# Binder recognition of a bacterial ammonia monooxygenase

Target, bacterial ammonia monooxygenase: MSALGSKLRKLEGGRVAFMCPGCQQAHHVTVDGSRGWTFNGDGDRPTFSPSVLVSGTVPITDEEHARLMAGEKIEPVSLICHSFVTDGRIRFLNDCTHDLAGKTMDLPDWPGRAA

Starting minibinder: MLRRSLDQGYTFPYYDRGDYDVFIDVYEGEVVASVYDEEGKLLPLTKRLREKISSPYEIERKARRLKRKVEELLSQ

Co-folded model of the target and the binder:
Amino acid sequence: MSALGSKLRKLEGGRVAFMCPGCQQAHHVTVDGSRGWTFNGDGDRPTFSPSVLVSGTVPITDEEHARLMAGEKIEPVSLICHSFVTDGRIRFLNDCTHDLAGKTMDLPDWPGRAA
Amino acid sequence: MLRRSLDQGYTFPYYDRGDYDVFIDVYEGEVVASVYDEEGKLLPLTKRLREKISSPYEIERKARRLKRKVEELLSQ
């Protein structure tokens, strides 16, 4: 019973997850506790506050992974995904390193599920 | 701007392994796999799904190794 409306997954520890179309990865935020996001409680039209900032590295290809396993050093590529999620829409700020920087769209449905 | 921990340095592409949600992240100098069941509960096996890192160059190799361990454990 981890589904929370059509857009979210509820996870242990006061976390919820959504699928980010910019990163094509799930992001999770803590909505419980002093360091968490506020959440409107709506899994179909979620709002989180304040912005969500995820920093990390771009996933490598299977070919790049094989080169890593053979001992080659592959330079990590930075990923910045900075967004506001409001009423079920995600607005990417211009500092995103992916192709949807500056764009706004509906959050996708959580994969493999329907509301 | 609210900042989550900057040590979240790798997110393996999310995947649904049957009824499990799998996340692989970097926390406090470790690569950690978190596996949640269909009720959203963290599986106890995740206590053993972590590897220390000493540089960013190790993250991808160790993340993919953890992914393989998850696949093996969930296939049992």

Every structure and binding outcome here is a prediction drawn from a modelled interface, not a measurement.

## 1. Leu2 to Ile

Binder Leu2, on the first strand, rests against target Pro50. The Ile mutant is predicted to perform on a par with the starting design, which is retained. Ile2 only grazes target Ser51, and binder Arg3 loses its packing against target Leu53, suggesting that these local contacts contribute little.

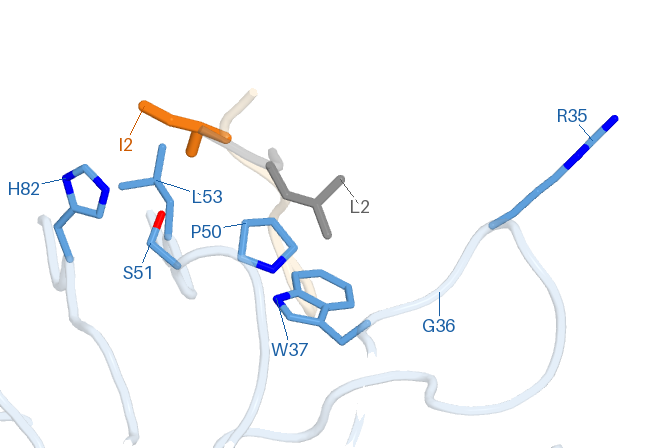
Leu2 (gray) to Ile (orange), with target residues including Pro50, Ser51 and Leu53 in blue. Each close-up shows one of several predicted models, with close polar atoms joined by dashes; the discussion ignores those that don't recur across predictions.

## 2. Leu6 to Ser and Phe12 to Leu

In the binder, loop residue Leu6 brushes target Ser55, and second-strand Phe12 brushes target Gln25. Modelled in complex, the mutant seems no different as a binder and is set aside. Ser6 makes no lasting contact, and Leu12 remains peripheral. Both original side chains probably have little to lose in this pose.

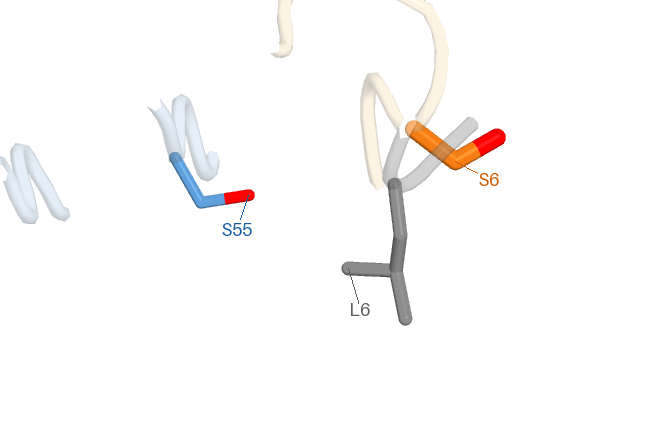
Leu6 to Ser, beside target Ser55.

## 3. Phe23 to Tyr and Glu60 to Val

Binder Phe23, on the third strand, lies against target Leu11, Ala26 and His28, while Glu60 in the binder's helix meets target Ile60. With both mutations, predicted binding is diminished, and the pair is dropped. No reliable pose emerges. A hydroxyl may be costly to bury in the largely nonpolar patch around the ring, but Val60 could also contribute.

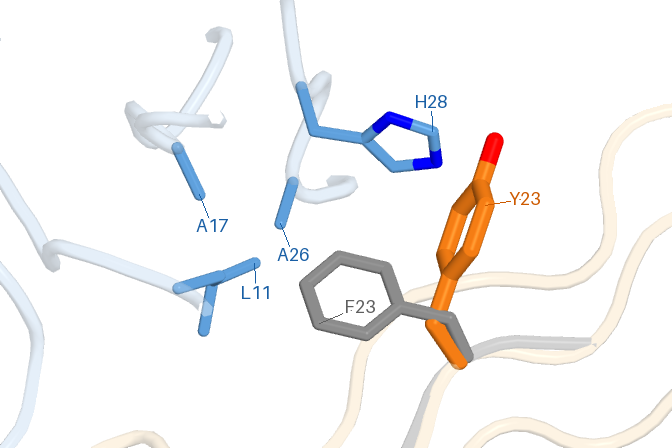
Phe23 to Tyr, overlaid on the earlier pose, with target Leu11, Ala17, Ala26 and His28.

## 4. Phe23 to Ser and Asp25 to Gln

Binder Phe23 covers the same patch, and its strand neighbour Asp25 just reaches target His28. These mutations sharply decrease predicted affinity and are discarded. The mutant cannot be placed with confidence. Exchanging a broad hydrophobic ring for a small polar group is a likely cause, although the effect of Gln25 cannot be separated.

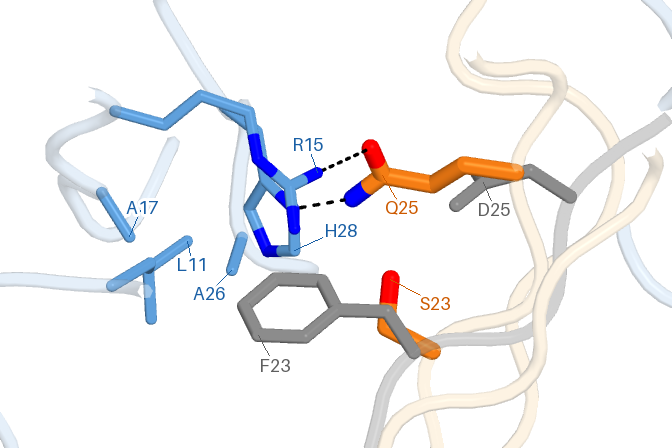
Phe23 to Ser and Asp25 to Gln, with target Leu11, Arg15, Ala17, Ala26 and His28.

## 5. Leu42 to Phe and Pro56 to Glu

Binder Leu42, in a loop, hydrogen bonds through its backbone to target Glu12, and helix residue Pro56 lightly touches target Pro76. The mutant is predicted to bind less strongly than the starting design, which stays in place. Its pose is uncertain, so contacts cannot explain the loss.

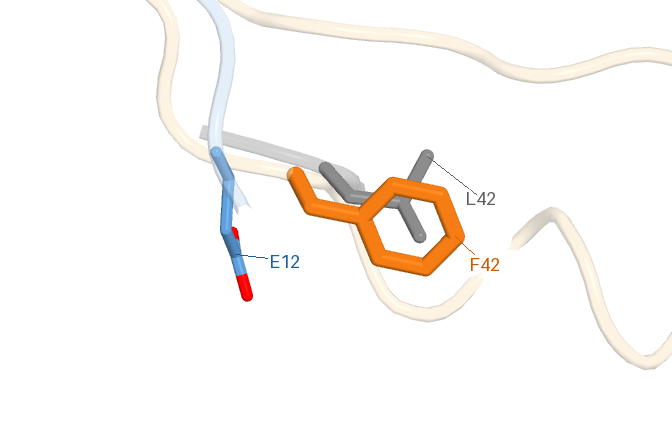
Leu42 to Phe, superimposed on the earlier pose beside target Glu12.

## 6. Glu60 to Ala

Glu60, in the binder's helix, leans on target Ile60. For the Ala mutant, computed binding strength persists, and the mutation is not adopted. Ala60 still meets target Ile60, although binder Arg64 loses its hydrogen bond to that residue's backbone. The carboxylate appears dispensable, which hints that position 23 accounts for the loss in mutant 3, though branched Val need not behave like Ala.

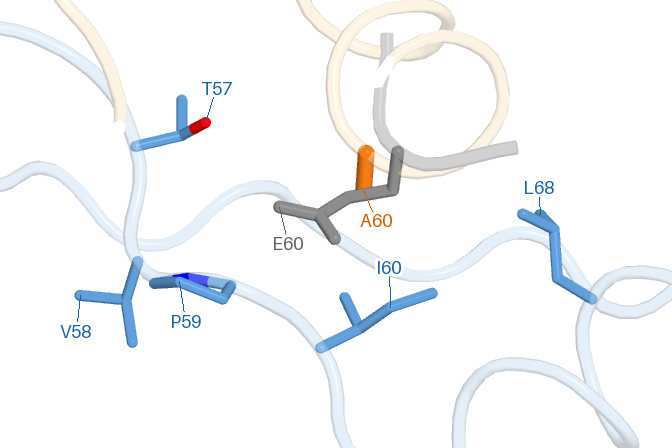
Glu60 to Ala, with target Thr57 through Ile60 and Leu68.

## 7. Leu2 to Ser and Pro13 to Lys

Binder Leu2 contacts target Pro50, and Pro13, on the binder's second strand, contacts target Pro59. The mutant is predicted to perform better than the starting design and becomes the best design so far.

Ser2 only skims target Ser51, and Lys13 skims target Gln25 and Pro59, so contacts do not explain the gain. Replacing proline restores a backbone NH and might ease the strand's geometry, but neither mutation is tested alone.

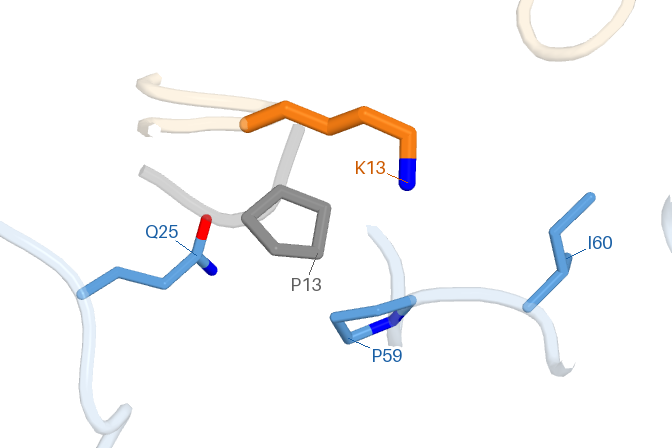
Pro13 to Lys, with the old binder overlaid on the new pose near target Gln25, Pro59 and Ile60.

## 8. Phe12 to Gln and Asp37 to Trp

Binder Phe12 now rests on target Thr57, while the backbone of binder loop residue Asp37 hydrogen bonds to target Arg9. The modelled mutant is seemingly a weaker binder and is not kept. It has no dependable pose. Lost hydrophobic packing at position 12 and a bulky indole in the loop are both plausible causes.

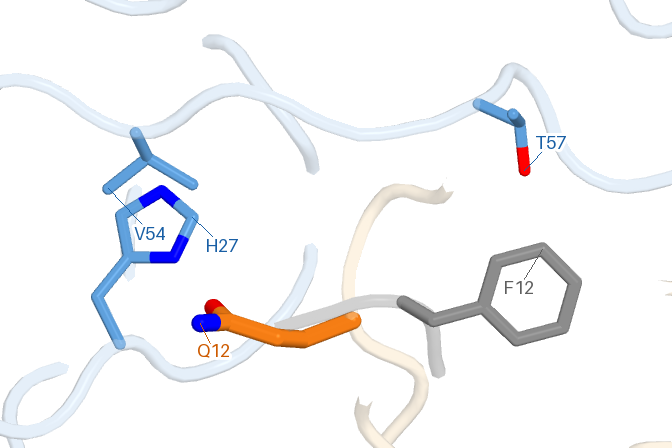
Phe12 to Gln, placed on the earlier pose, with target His27, Val54 and Thr57.

## 9. Phe12 to Tyr and Arg61 to Glu

Binder Phe12 sits against target Thr57, and helix residue Arg61 scarcely reaches target Leu68. In the presence of both mutations, predicted binding is greatly enhanced, making this the best design so far.

Tyr12 packs against target Thr57 and Pro59 and hydrogen bonds to the backbone of target Ile60. Glu61 hydrogen bonds to target His65, and binder Tyr10 gains a bond to the backbone of target Thr57. Tyrosine seems suited to a loop offering both nonpolar surface and free backbone groups, but the credit belongs to the pair.

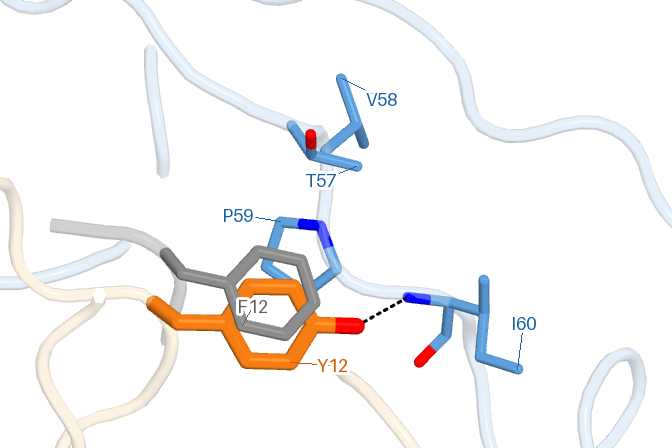
Phe12 to Tyr, alongside target Thr57, Val58, Pro59 and Ile60.

## 10. Asp16 to Leu

Binder Asp16, on the second strand, forms a salt bridge with target Arg113. The mutation leaves predicted affinity essentially unaltered and is not carried forward. Leu16 only brushes target Pro111, Gly112 and Arg113. The bridge may be worth little, or new hydrogen bonds, from binder Asp21 to target Trp110 and from the binder's Asp37 backbone to target Arg9, may compensate.

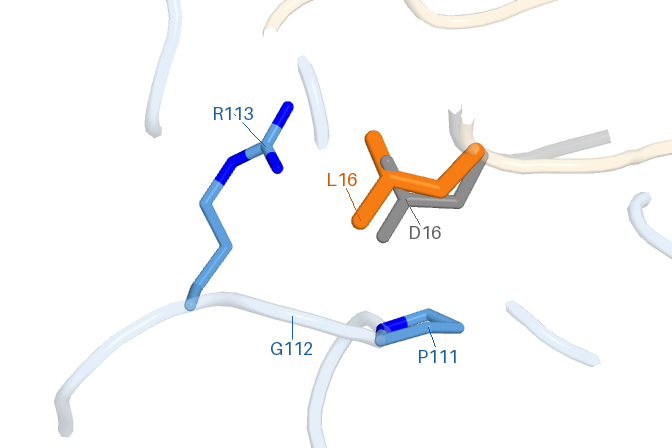
Asp16 to Leu, near target Pro111, Gly112 and Arg113.

## 11. Glu38 to Gln

Binder Glu38, in a loop, holds target Ser2 through backbone hydrogen bonds. The mutant is expected to bind about as strongly as the best design so far, which is retained. Gln38 makes the same bonds, presumably because they do not depend on side-chain charge.

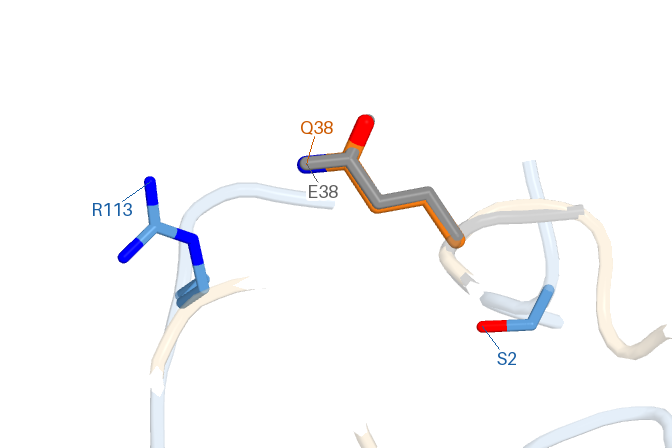
Glu38 to Gln, with target Ser2 and Arg113.

## 12. Phe23 to Ile and Glu39 to Gly

Binder Phe23 now nestles among target Leu11, Ala17, Ala26 and Trp110, while binder loop residue Glu39 grazes target Met1 and Ser2. For this mutant, computed binding strength shrinks greatly, and both mutations are rejected.

Ile23 meets target Arg9, Leu11 and Trp110 but neither alanine, and Gly39 has no stable contact. The binder shifts, and its Tyr10 loses hold of target Val54, Gly56 and Thr57. Hydrophobicity alone probably cannot replace the flat ring, though a more flexible loop may share the blame.

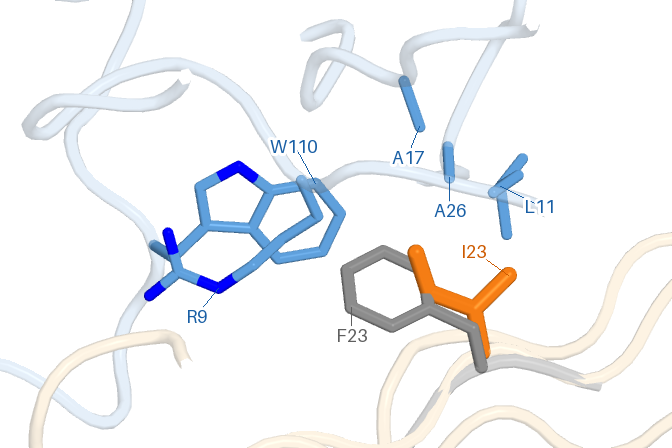
Phe23 to Ile, with the old binder overlaid on the new pose among target Arg9, Leu11, Ala17, Ala26 and Trp110.

## 13. Tyr10 to Met

Binder Tyr10, on the second strand, lies over target Val54 and Gly56 and hydrogen bonds to the backbone of target Thr57. The Met form is predicted to perform worse than the best design so far, so Tyr stays. Met10 touches target Val54 and Leu79 but gives up the glycine contact and the hydrogen bond. The site apparently prefers a ring with a polar tip to a flexible nonpolar chain.

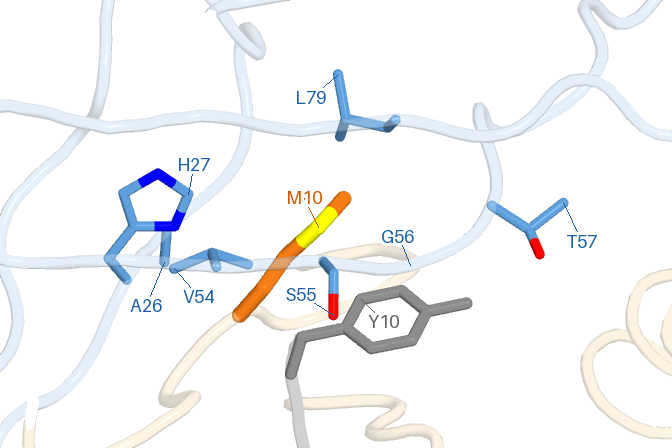
Tyr10 to Met, with target residues including Val54, Gly56, Thr57 and Leu79.

## 14. Ser2 to Leu and Tyr12 to Thr

Binder Ser2 lightly touches target Ser51 and Leu53, while binder Tyr12 engages target Thr57, Pro59 and Ile60. Modelled with the target, the mutant seems a far weaker binder and is discarded.

Leu2 finds no steady partner, and Thr12 only grazes target Gln25, Ala26, His28 and Val54. Binder Tyr10 also loses its packing and hydrogen bond. Threonine is probably too short to reach the loop around target Pro59, although restoring Leu2 may cost something too.

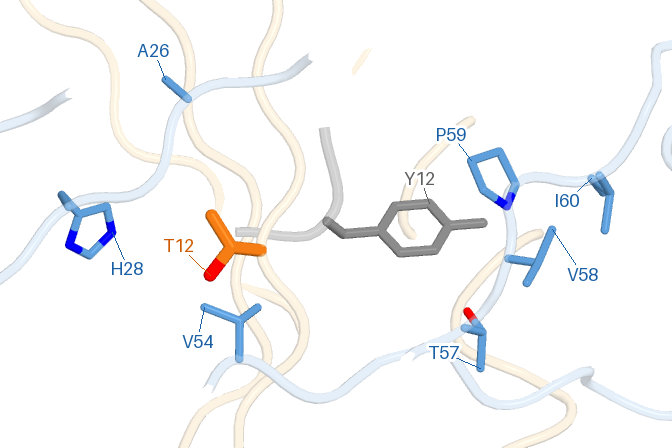
Tyr12 to Thr, with target Ala26, His28, Val54 and Thr57 through Ile60.

## 15. Tyr36 to Asn and Pro56 to Ser

Binder Tyr36, on the fourth strand, packs against target Leu11, and binder Pro56 now rests on target Pro76. Together the mutations decrease predicted affinity, and neither is kept. Asn36 and Ser56 retain the same partners, so the contact pattern does not explain the decline. Smaller polar side chains may simply bury less nonpolar surface.

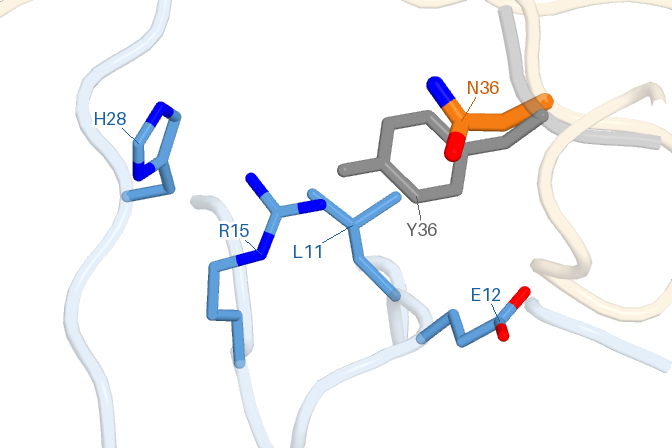
Tyr36 to Asn, with target Leu11, Glu12, Arg15 and His28.

## 16. Tyr57 to Arg

Tyr57, in the binder's helix, hydrogen bonds to target Glu75 and packs against both it and target Pro76. The mutant is predicted to bind more strongly than the best design so far and replaces it.

Arg57 forms a salt bridge with target Glu75 while still lying against Pro76. Arginine likely suits this spot because it adds a complementary charge on a chain long enough to pack. Elsewhere, binder Gln8 and Thr11 gain contacts with target Trp37 and Ala26, respectively.

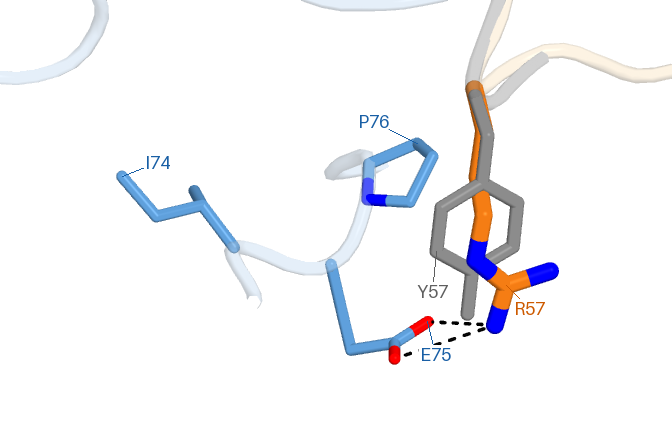
Tyr57 to Arg, beside target Ile74, Glu75 and Pro76.

## What the target wants from a binder

The best design overall carries Leu2 to Ser, Phe12 to Tyr, Pro13 to Lys, Tyr57 to Arg and Arg61 to Glu. Its interface is modelled with confidence, and it is predicted to bind far better than the starting design.

Final sequence: MSRRSLDQGYTYKYYDRGDYDVFIDVYEGEVVASVYDEEGKLLPLTKRLREKISSPREIEEKARRLKRKVEELLSQ

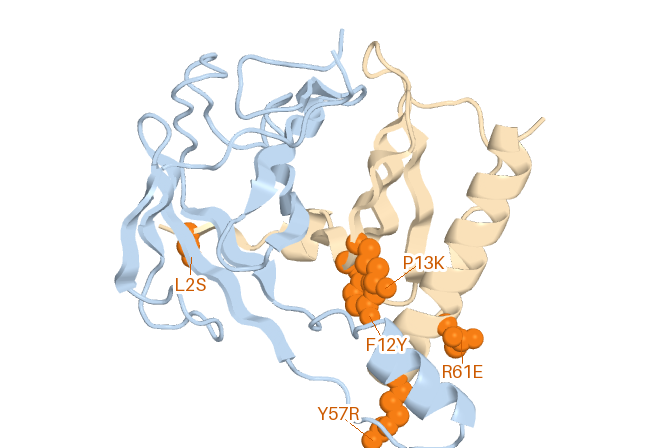
The final complex, with the target pale blue, the binder pale orange and side chains that differ from the start as orange spheres.

The predictions favor aromatic side chains on the binder's strands: Phe23 for the patch of target Leu11, Ala17, Ala26 and Trp110, and Tyr10 and Tyr12 for the target stretch from Val54 to Pro59. Tyr10 keeps its hydrogen bond to the target backbone in the final model, whereas Tyr12 shows only packing. On the binder's helix, they favor positively charged Arg57 opposite target Glu75 and a hydrogen-bonding Glu61 opposite target His65. Single mutations support Tyr10 and Arg57, while the other preferences, including Ser2 with Lys13, rest on paired changes.

Binder positions 16, 38 and 60 tolerate Leu, Gln and Ala, respectively, without predicted gain. The predictions argue against replacing Phe23, even with Tyr or Ile, removing the ring from Tyr10, putting Gln or Thr at position 12, or exchanging Tyr36 and Pro56 together for small polar residues.